Interviewer: The starting design is a 63-residue minibinder against an HTH LytTR-type domain-containing protein from Vagococcus.

The target sequence: MKVNYQWNQDMSKNEIDIISHPANELLLSRLKQSVTQHLLSVIDPRNNRTVMLNVTDIEVIETLGHLSFIITRTGESYHYQKRLKDLTYLEAYNLVRINQSTILNLDELVSFTVEQHARLEVCTKNGNQYIVSRHYAKKIKERLS

The starting binder: QNSSDEKTIEFYQEIFNLLAELRKKARKGDPKAKREEKKLVRYIRNYLGDEAFEAFEEFEKSQ

Folding the sequences together gives this model.
């Protein structure tokens, strides 16, 4: 396997672009996992216990009112007690702010539809739908291309 | 009872207070509140189970 490097000062320090033949999908998936291992402390509200989630298992983190909630790729729900702005470091794990109240795992997206006022409605593998505000919509469209 | 039970009760009180607030805004035509209300209901169903939540909803409708 031949590996080449290309440096780009304009990229985020938390971002790596890997360009490869589609046949390497499984290999690249394992590489992504090795660089993205991180646990997030959350609460299971059914028993008030702390659970350590691998951030790659998260579909969405969203705030409703003053409360923050997490859904995993398997549909499990948890409570997150801190502010979403404290989670910007999760962009390294493809967990990206899509509006004022929502951080979404872009790996979970399957489709999108353009809505009024330059917003997007995106759909995840779990069939959940989220609104990408105008501010974030261009960045998200570029990542889905 | 113990402090864990009290914290659990307080958490569910906060959730249901938020649900009531979102429903009030949604009845006034706020489309954001309507979407948030649907999302919060999904979280509540996961926490309580469908049977307990449906019983609560039937009581609310009768008011």
């Amino acid at each position: 396997m031949k590996v080449n490097y290309q440096w780009n000062q304009d990229m985020s320090k938390n971002e790596i672009d890997i360009i490869s033949h589609p046949a390497n999908e499984l290999l690249l998936s394992r590489l992504k996992q090795s660089v993205t291992q991180h646990l997030l402390s959350v609460i299971d509200p059914r028993n008030n216990r702390t659970v350590m989630l691998n951030v790659t298992d998260i579909e969405v983190i969203e705030t409703l009112g003053h409360l923050s909630f997490i859904i995993t790729r398997t549909g499990e729900s948890y409570h997150y007690q801190k502010r979403l702005k404290d989670l910007t470091y999760l962009e390294a794990y493809n967990l990206v702010r899509i509006n004022q109240s929502t951080i979404l795992n872009l790996d979970e997206l399957v489709s999108f539809t353009v809505e009024q006022h330059a917003r997007l409605e995106v759909c995840t593998k779990n069939g959940n739908q989220y609104i990408v505000s105008r501010h974030y919509a261009k960045k998200i469209k570029e990542r889905l291309s | 009872q113990n402090s864990s039970d009290e914290k659990t009760i307080e958490f569910y009180q906060e959730i249901f207070n938020l649900l009531a607030e979102l429903r009030k805004k949604a009845r006034k035509g706020d489309p954001k509140a309507k979407r948030e209300e649907k999302k919060l209901v999904r979280y509540i169903r996961n926490y309580l189970g469908d049977e307990a939540f449906e019983a609560f909803e039937e009581f609310e409708k009768s008011q």

How does the binder sit?

Designer: The structures and binding effects here may be plausible, but all are computed, not measured. Two binder helices lie against the target's strands and loops. On the first, Phe11 and Tyr12 meet target Pro45, while Leu18 rests near target Leu64. On the second, Leu40, Tyr43 and Tyr47 cover target Phe69, and Lys39 and Arg42 form salt bridges with target Glu62. This is our first working design.

Interviewer: The first step pairs the binder replacements p.Lys39Tyr and p.Asn46Tyr. Lys39 touches target Glu62 and Leu64, and Asn46 hydrogen-bonds to target Ser77. Does the variant enhance binding?

Designer: No, predicted binding falls sharply, and no reliable pose emerges. Losing a salt bridge may contribute, but the two effects cannot be separated.

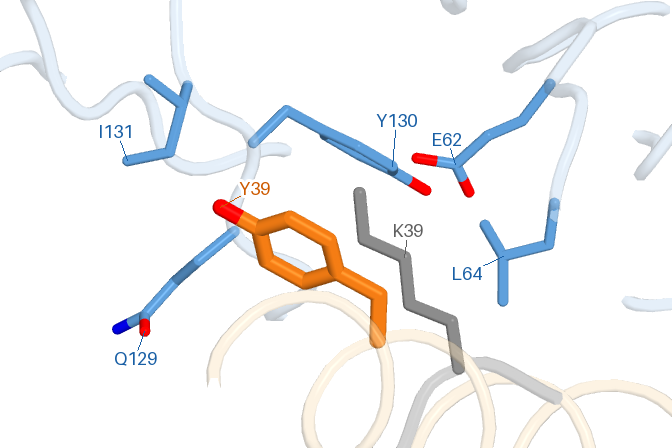
Binder p.Lys39Tyr, old side chain gray and new orange, with target residues including Glu62 and Leu64 in blue. The close-ups each come from a single predicted structure, whose polar contacts are dashed; some don't hold up in repeat predictions, and the text doesn't count them.

Interviewer: Binder Leu18 rests against target Leu64, Gly65 and Leu67. Characterise the outcome of p.Leu18Glu.

Designer: Impaired binding is predicted, so leucine stays. The binder's placement is uncertain, but a carboxylate probably suits those greasy neighbours poorly.

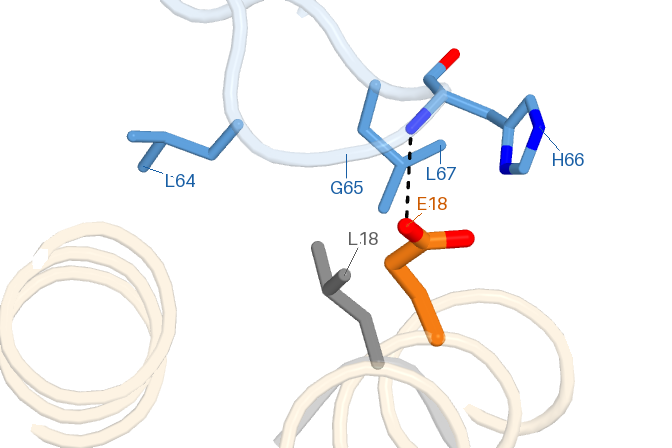
Binder p.Leu18Glu beside target Leu64, Gly65, His66 and Leu67.

Interviewer: Binder Tyr43 hydrogen-bonds to target Glu62 and contacts Leu64, Phe69, Ile71 and Ser77. How would you categorise p.Tyr43Ile?

Designer: Affinity-reducing in the prediction, with no dependable pose. Isoleucine is shorter and has no hydroxyl, so it presumably cannot both span that patch and engage the glutamate.

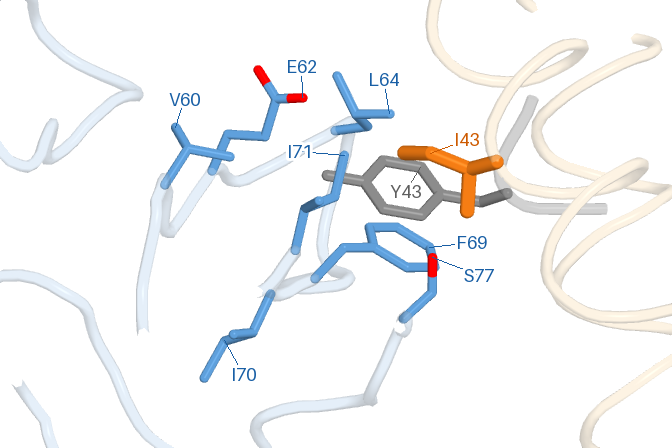
Binder p.Tyr43Ile laid onto the earlier pose, near target Glu62, Phe69 and Ile71.

Interviewer: Binder Tyr47 lies against target Pro45, Phe69 and Ser77. Would p.Tyr47Trp tighten or loosen the grip?

Designer: It is predicted to tighten it greatly, and it joins the working design. Tryptophan keeps those contacts, reaches target Arg46 and Tyr78, and hydrogen-bonds to Ser77's backbone and side chain. Binder Tyr12 also settles against target Pro45. Broader coverage of the surface is a likely reason.

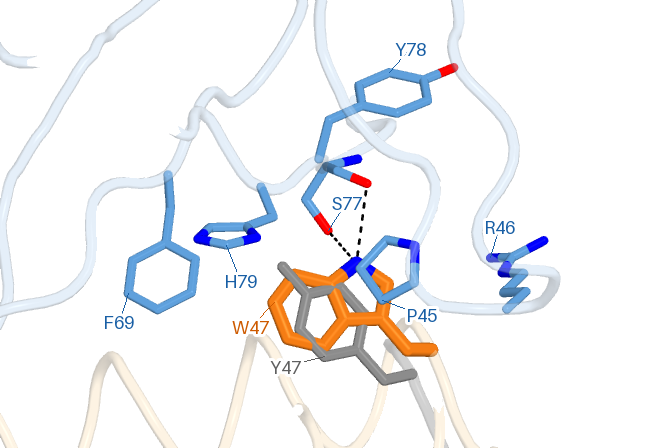
Binder p.Tyr47Trp among target Pro45, Arg46, Phe69, Ser77 and Tyr78.

Interviewer: Binder Tyr43 still links target Glu62 with the patch around Phe69. Tell me whether p.Tyr43Lys gains or loses affinity.

Designer: It loses a great deal of predicted affinity and has no trustworthy pose. Lysine could in principle pair with the glutamate, but charge seems a poor substitute for the ring's packing.

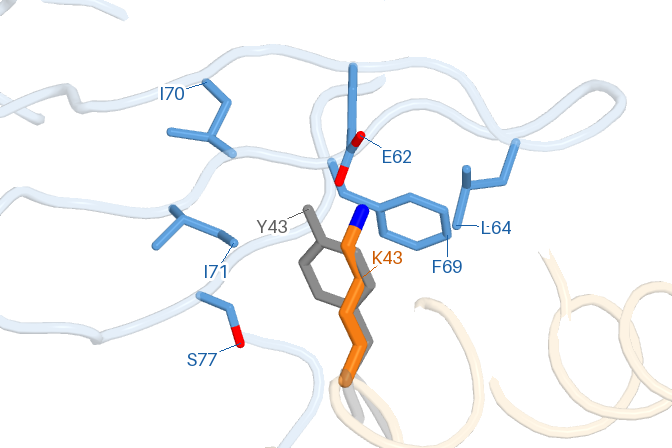
Binder p.Tyr43Lys laid onto the earlier pose, near target Glu62, Leu64 and Phe69.

Interviewer: Next come p.Tyr12Phe and p.Leu40Phe. Tyr12 touches target Pro45 and hydrogen-bonds to its backbone, while Leu40 meets target Leu64 and Phe69. Does affinity improve?

Designer: No, computed affinity drops, and the pair is left behind. Both new rings keep the packing partners, but position 12 loses its hydrogen bond. Binder Leu18 leaves target Leu64, and binder Trp47 loses its bond to target Ser77's side chain. Crowding by Phe40 is possible, though not isolated.

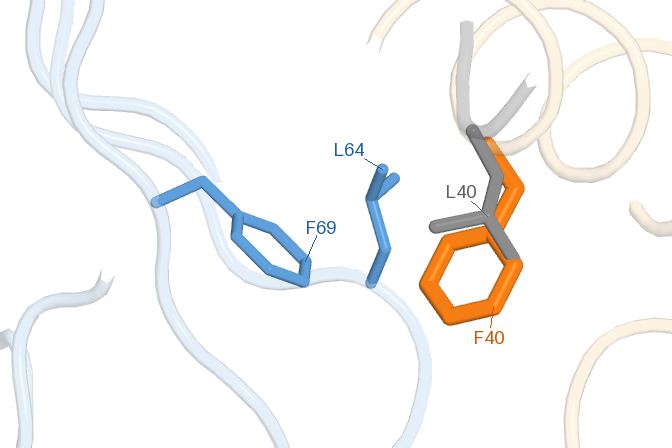
Binder p.Leu40Phe beside target Leu64 and Phe69.

Interviewer: Binder Ile15 contacts target Leu67 and Phe69. Does p.Ile15Tyr enhance binding?

Designer: No, modelled binding is essentially unaltered, so isoleucine stays. Tyrosine adds target Pro45 and a hydrogen bond to His79, but binder Leu18 and Leu40 both lose target Leu64. The gains and losses may cancel.

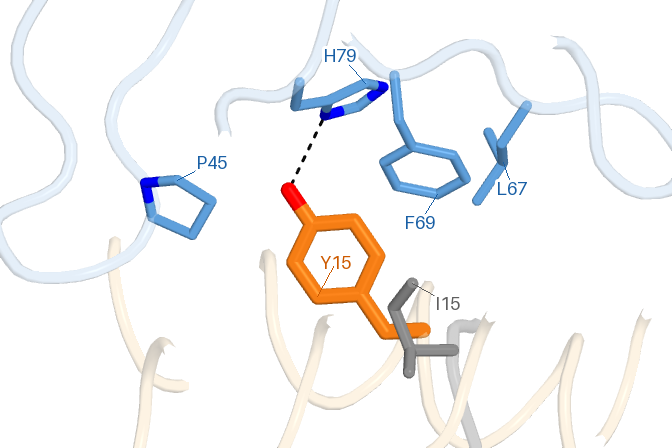
Binder p.Ile15Tyr with target Pro45, Leu67, Phe69 and His79.

Interviewer: Binder Phe11 touches target Pro45 and His79, and Tyr12 still bonds to that proline's backbone. Characterise p.Phe11Leu together with p.Tyr12Phe.

Designer: Improved binding is predicted, and both enter the working design. They keep their packing partners, although the bond to Pro45 goes. Binder Lys7 and Leu18 gain target Asn48 and His66 respectively, and binder Glu36 bonds to target Gly65's backbone. Against that, binder Ile15 loses target Leu67, and Trp47 its bond to target Ser77's side chain. The helices may seat better overall, but neither replacement can take the credit alone.

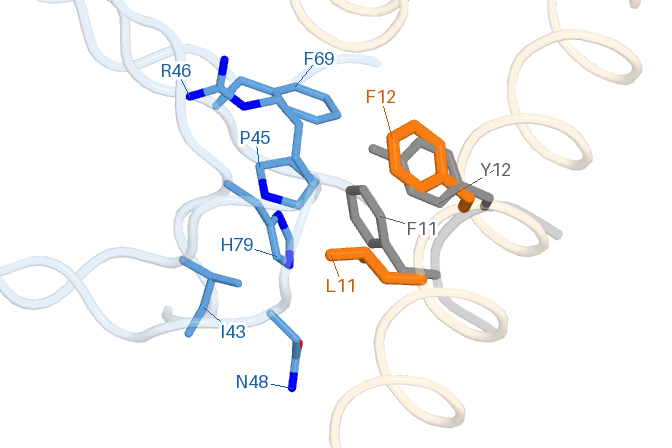
Binder p.Phe11Leu and p.Tyr12Phe near target Ile43, Pro45 and His79.

Interviewer: Binder Leu22 has no steady target contact. Trp47 covers target Pro45, Arg46, Phe69, Ser77 and Tyr78. Categorise p.Leu22Phe with p.Trp47Phe.

Designer: Roughly affinity-neutral, as computed, and not kept. Phe22 reaches target Leu64, while Phe47 gives up target Arg46 and the Ser77 backbone bond. The effects could offset each other, or both could be small.

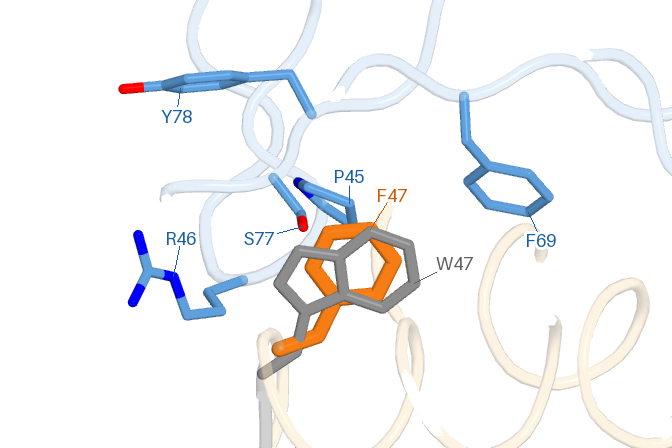
Binder p.Trp47Phe with target Pro45, Arg46, Phe69, Ser77 and Tyr78.

Interviewer: From those same tryptophan contacts, would p.Trp47Phe alone tighten or loosen the grip?

Designer: Neither, the prediction suggests, and tryptophan stays. Phenylalanine holds target Pro45, Phe69, Ser77 and Tyr78 without the hydrogen bond, so aromatic packing seems to matter more here. Both rings reach Tyr78, which the starting tyrosine does not, though the surrounding design differs too.

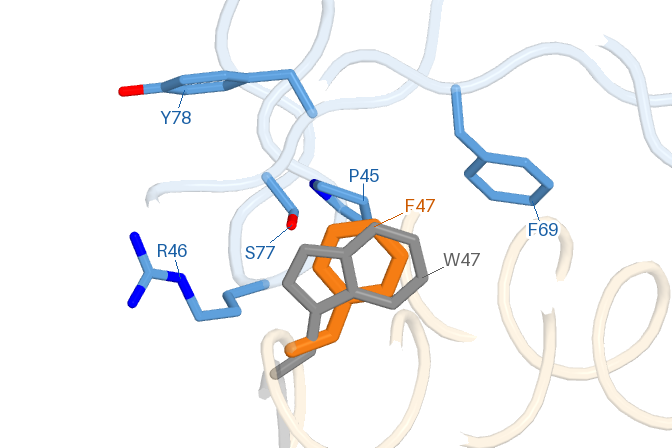
Binder p.Trp47Phe near target Pro45, Phe69 and Tyr78.

Interviewer: Binder Asp5 makes no lasting contact with the target. Does p.Asp5Pro gain or lose affinity?

Designer: Neither; expected affinity is about the same, and aspartate remains. Proline makes no steady contact either. It often disrupts helices, but is probably tolerated so near the start of one.

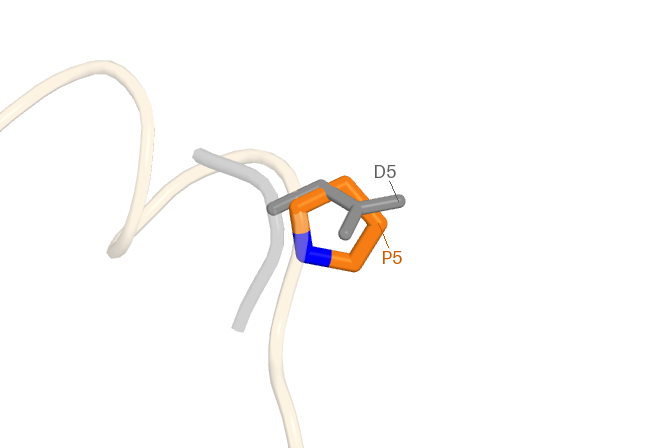
Binder p.Asp5Pro, with no target residue close enough to draw.

Interviewer: Now take p.Lys39Tyr with p.Tyr43Thr. Both old residues engage target Glu62 and Leu64, and Lys39 also bonds to target Gln129's backbone. Does affinity improve?

Designer: No, predicted affinity drops steeply. Tyr39 keeps those neighbours and adds target Tyr130, but cannot form the salt bridge. Thr43 retains only target Phe69 and Ser77. Stripping Glu62 of these polar partners while shrinking the central side chain probably explains the loss.

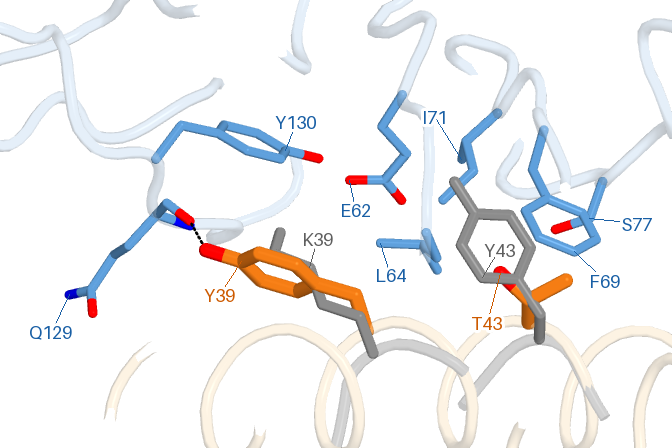
Binder p.Tyr43Thr and p.Lys39Tyr near target Glu62, Phe69 and Tyr130.

Interviewer: Binder Glu36 touches target Leu64 and bonds to Gly65's backbone, while Trp47 bonds to target Ser77's. Does p.Glu36Asp with p.Trp47Phe enhance binding?

Designer: No, computed binding hardly moves, and the working design stands. Both hydrogen bonds disappear while most packing survives, which suggests those bonds are dispensable.

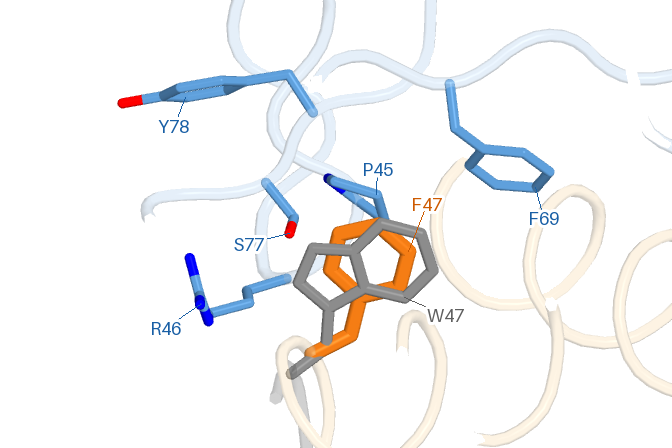
Binder p.Trp47Phe beside target Arg46, Ser77 and Tyr78.

Interviewer: Characterise p.Leu22Phe alone, where the binder's leucine has no regular target partner.

Designer: Essentially unchanged binding is predicted, so it is not adopted. The ring reaches target Leu64 and Gly65, while binder Glu36 loses its bond to that glycine, perhaps an even trade.

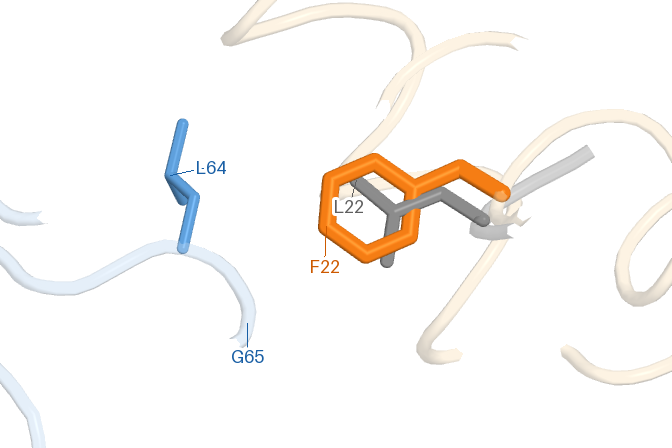
Binder p.Leu22Phe next to target Leu64 and Gly65.

Interviewer: Binder Glu36 meets target Leu64 and Gly65, and Lys39 pairs with target Glu62. Categorise p.Glu36Tyr with p.Lys39Glu.

Designer: Strongly affinity-reducing in the prediction, with no settled pose. Position 39 would now present a negative charge to a glutamate, so repulsion is plausible, although the bulky Tyr36 may contribute.

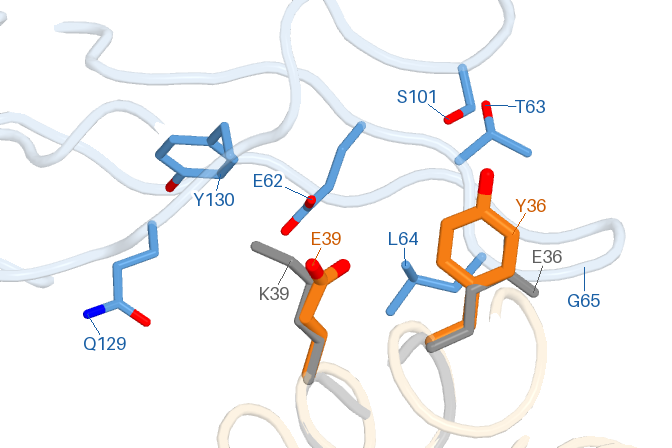
Binder p.Glu36Tyr and p.Lys39Glu laid onto the earlier pose, near target Glu62, Leu64 and Gly65.

Interviewer: With binder Glu36 by target Gly65, and Trp47 over target Pro45 and Phe69, would p.Glu36Tyr plus p.Trp47Arg tighten or loosen the grip?

Designer: Loosen it greatly, as modelled, leaving the placement unresolved. Arginine removes an aromatic ring and would bring positive charge near target Arg46. Either could hurt, but Tyr36's share is again unknown.

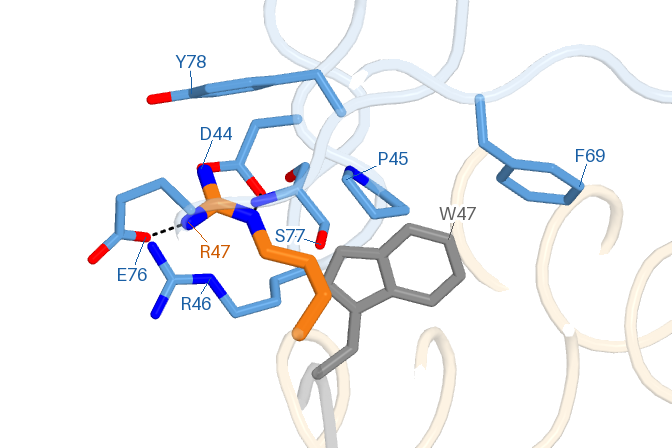
Binder p.Trp47Arg near target Pro45, Arg46 and Phe69.

Interviewer: Binder Tyr43 and Trp47 share target Phe69 and bond to Glu62 and Ser77 respectively. Tell me whether p.Tyr43Phe with p.Trp47Asn gains or loses affinity.

Designer: It loses heavily in predicted affinity. Phe43 picks up target Pro45 but leaves Glu62, Leu64 and Ile71. The new asparagine makes hydrogen bonds with target Arg46 and Ser77, yet loses Phe69 and Tyr78. Those bonds apparently cannot repay what the two positions give up.

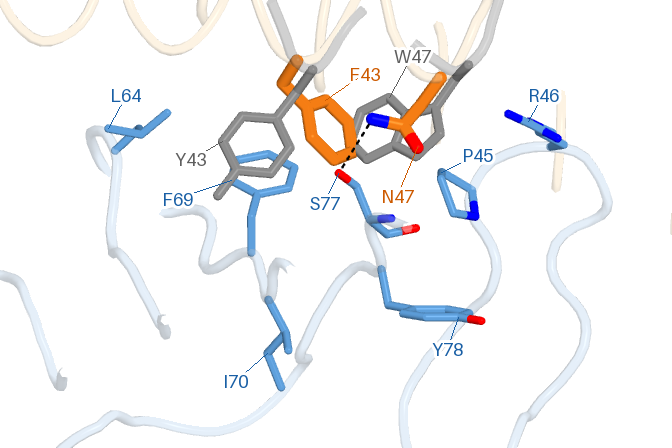
Binder p.Tyr43Phe and p.Trp47Asn among target Pro45, Arg46, Phe69 and Ser77.

Interviewer: Binder Thr8 hydrogen-bonds to target Asn48's backbone. Does p.Thr8Ser improve affinity?

Designer: No, expected affinity is about steady, and threonine stays. Serine bonds instead to the backbone of target Pro45 and Arg46 and touches Asn47. That loop seems to offer a small hydroxyl alternative partners.

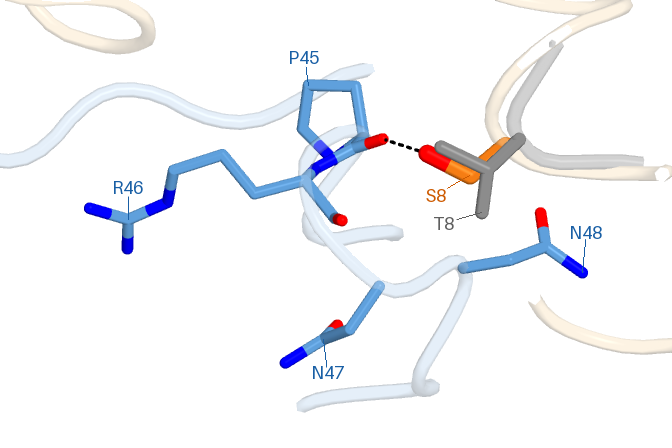
Binder p.Thr8Ser with target Pro45, Arg46, Asn47 and Asn48.

Interviewer: Binder Glu36 still contacts target Leu64 and Gly65. Does p.Glu36Asp alone enhance binding?

Designer: No, predicted binding is much the same, so glutamate remains. The shorter aspartate keeps Leu64 but misses the Gly65 hydrogen bond, which again appears to count for little.

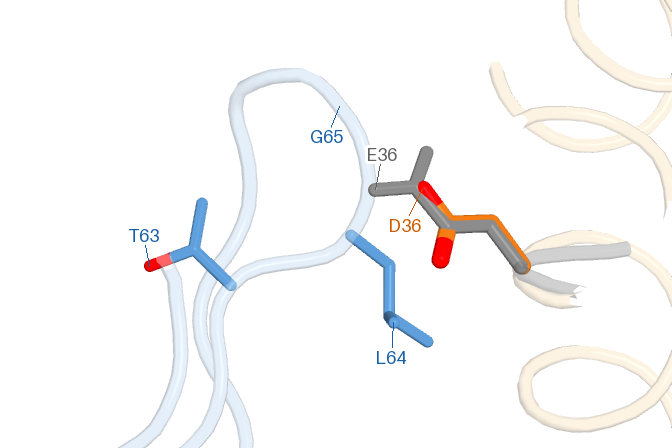
Binder p.Glu36Asp beside target Thr63, Leu64 and Gly65.

Interviewer: Which design comes out best overall?

Designer: The one carrying p.Phe11Leu, p.Tyr12Phe and p.Tyr47Trp. It is predicted to bind far better than the start, and its interface is modelled with confidence.

Its sequence: QNSSDEKTIELFQEIFNLLAELRKKARKGDPKAKREEKKLVRYIRNWLGDEAFEAFEEFEKSQ

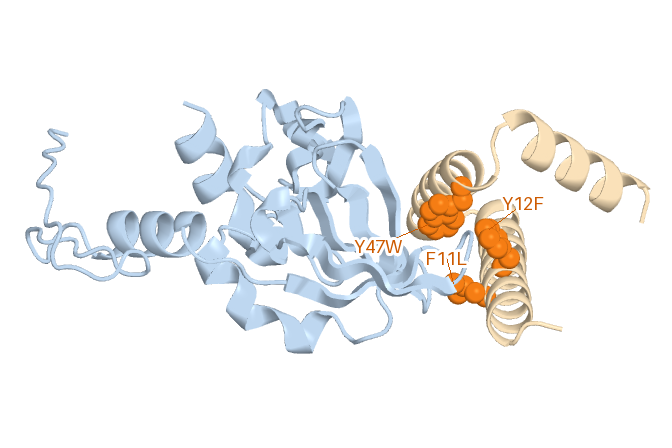
The whole final complex, target pale blue and binder pale orange, with side chains that differ from the start as orange spheres.

Interviewer: So what does this target want from a binder?

Designer: The predictions favor two aromatic residues on the second helix, both over target Phe69. Position 43 prefers tyrosine, which combines broad packing with a hydrogen bond to target Glu62. Position 47 takes tryptophan or phenylalanine, spanning target Pro45 and Tyr78. They also favor keeping binder Lys39 opposite Glu62 and Leu40 against target Leu64, though that evidence comes from paired replacements.

On the first helix, they favor Leu11 and Phe12 together around target Pro45, and a hydrophobic Leu18 beside target Leu64 and Leu67. Binder positions 5, 8, 15 and 22 tolerate the replacements tried, and 36 accepts aspartate, so an extra contact does not guarantee a predicted gain. Avoid an acidic residue at 18, nonaromatic side chains at 43 and probably 47, and combinations that take away target Glu62's polar partners.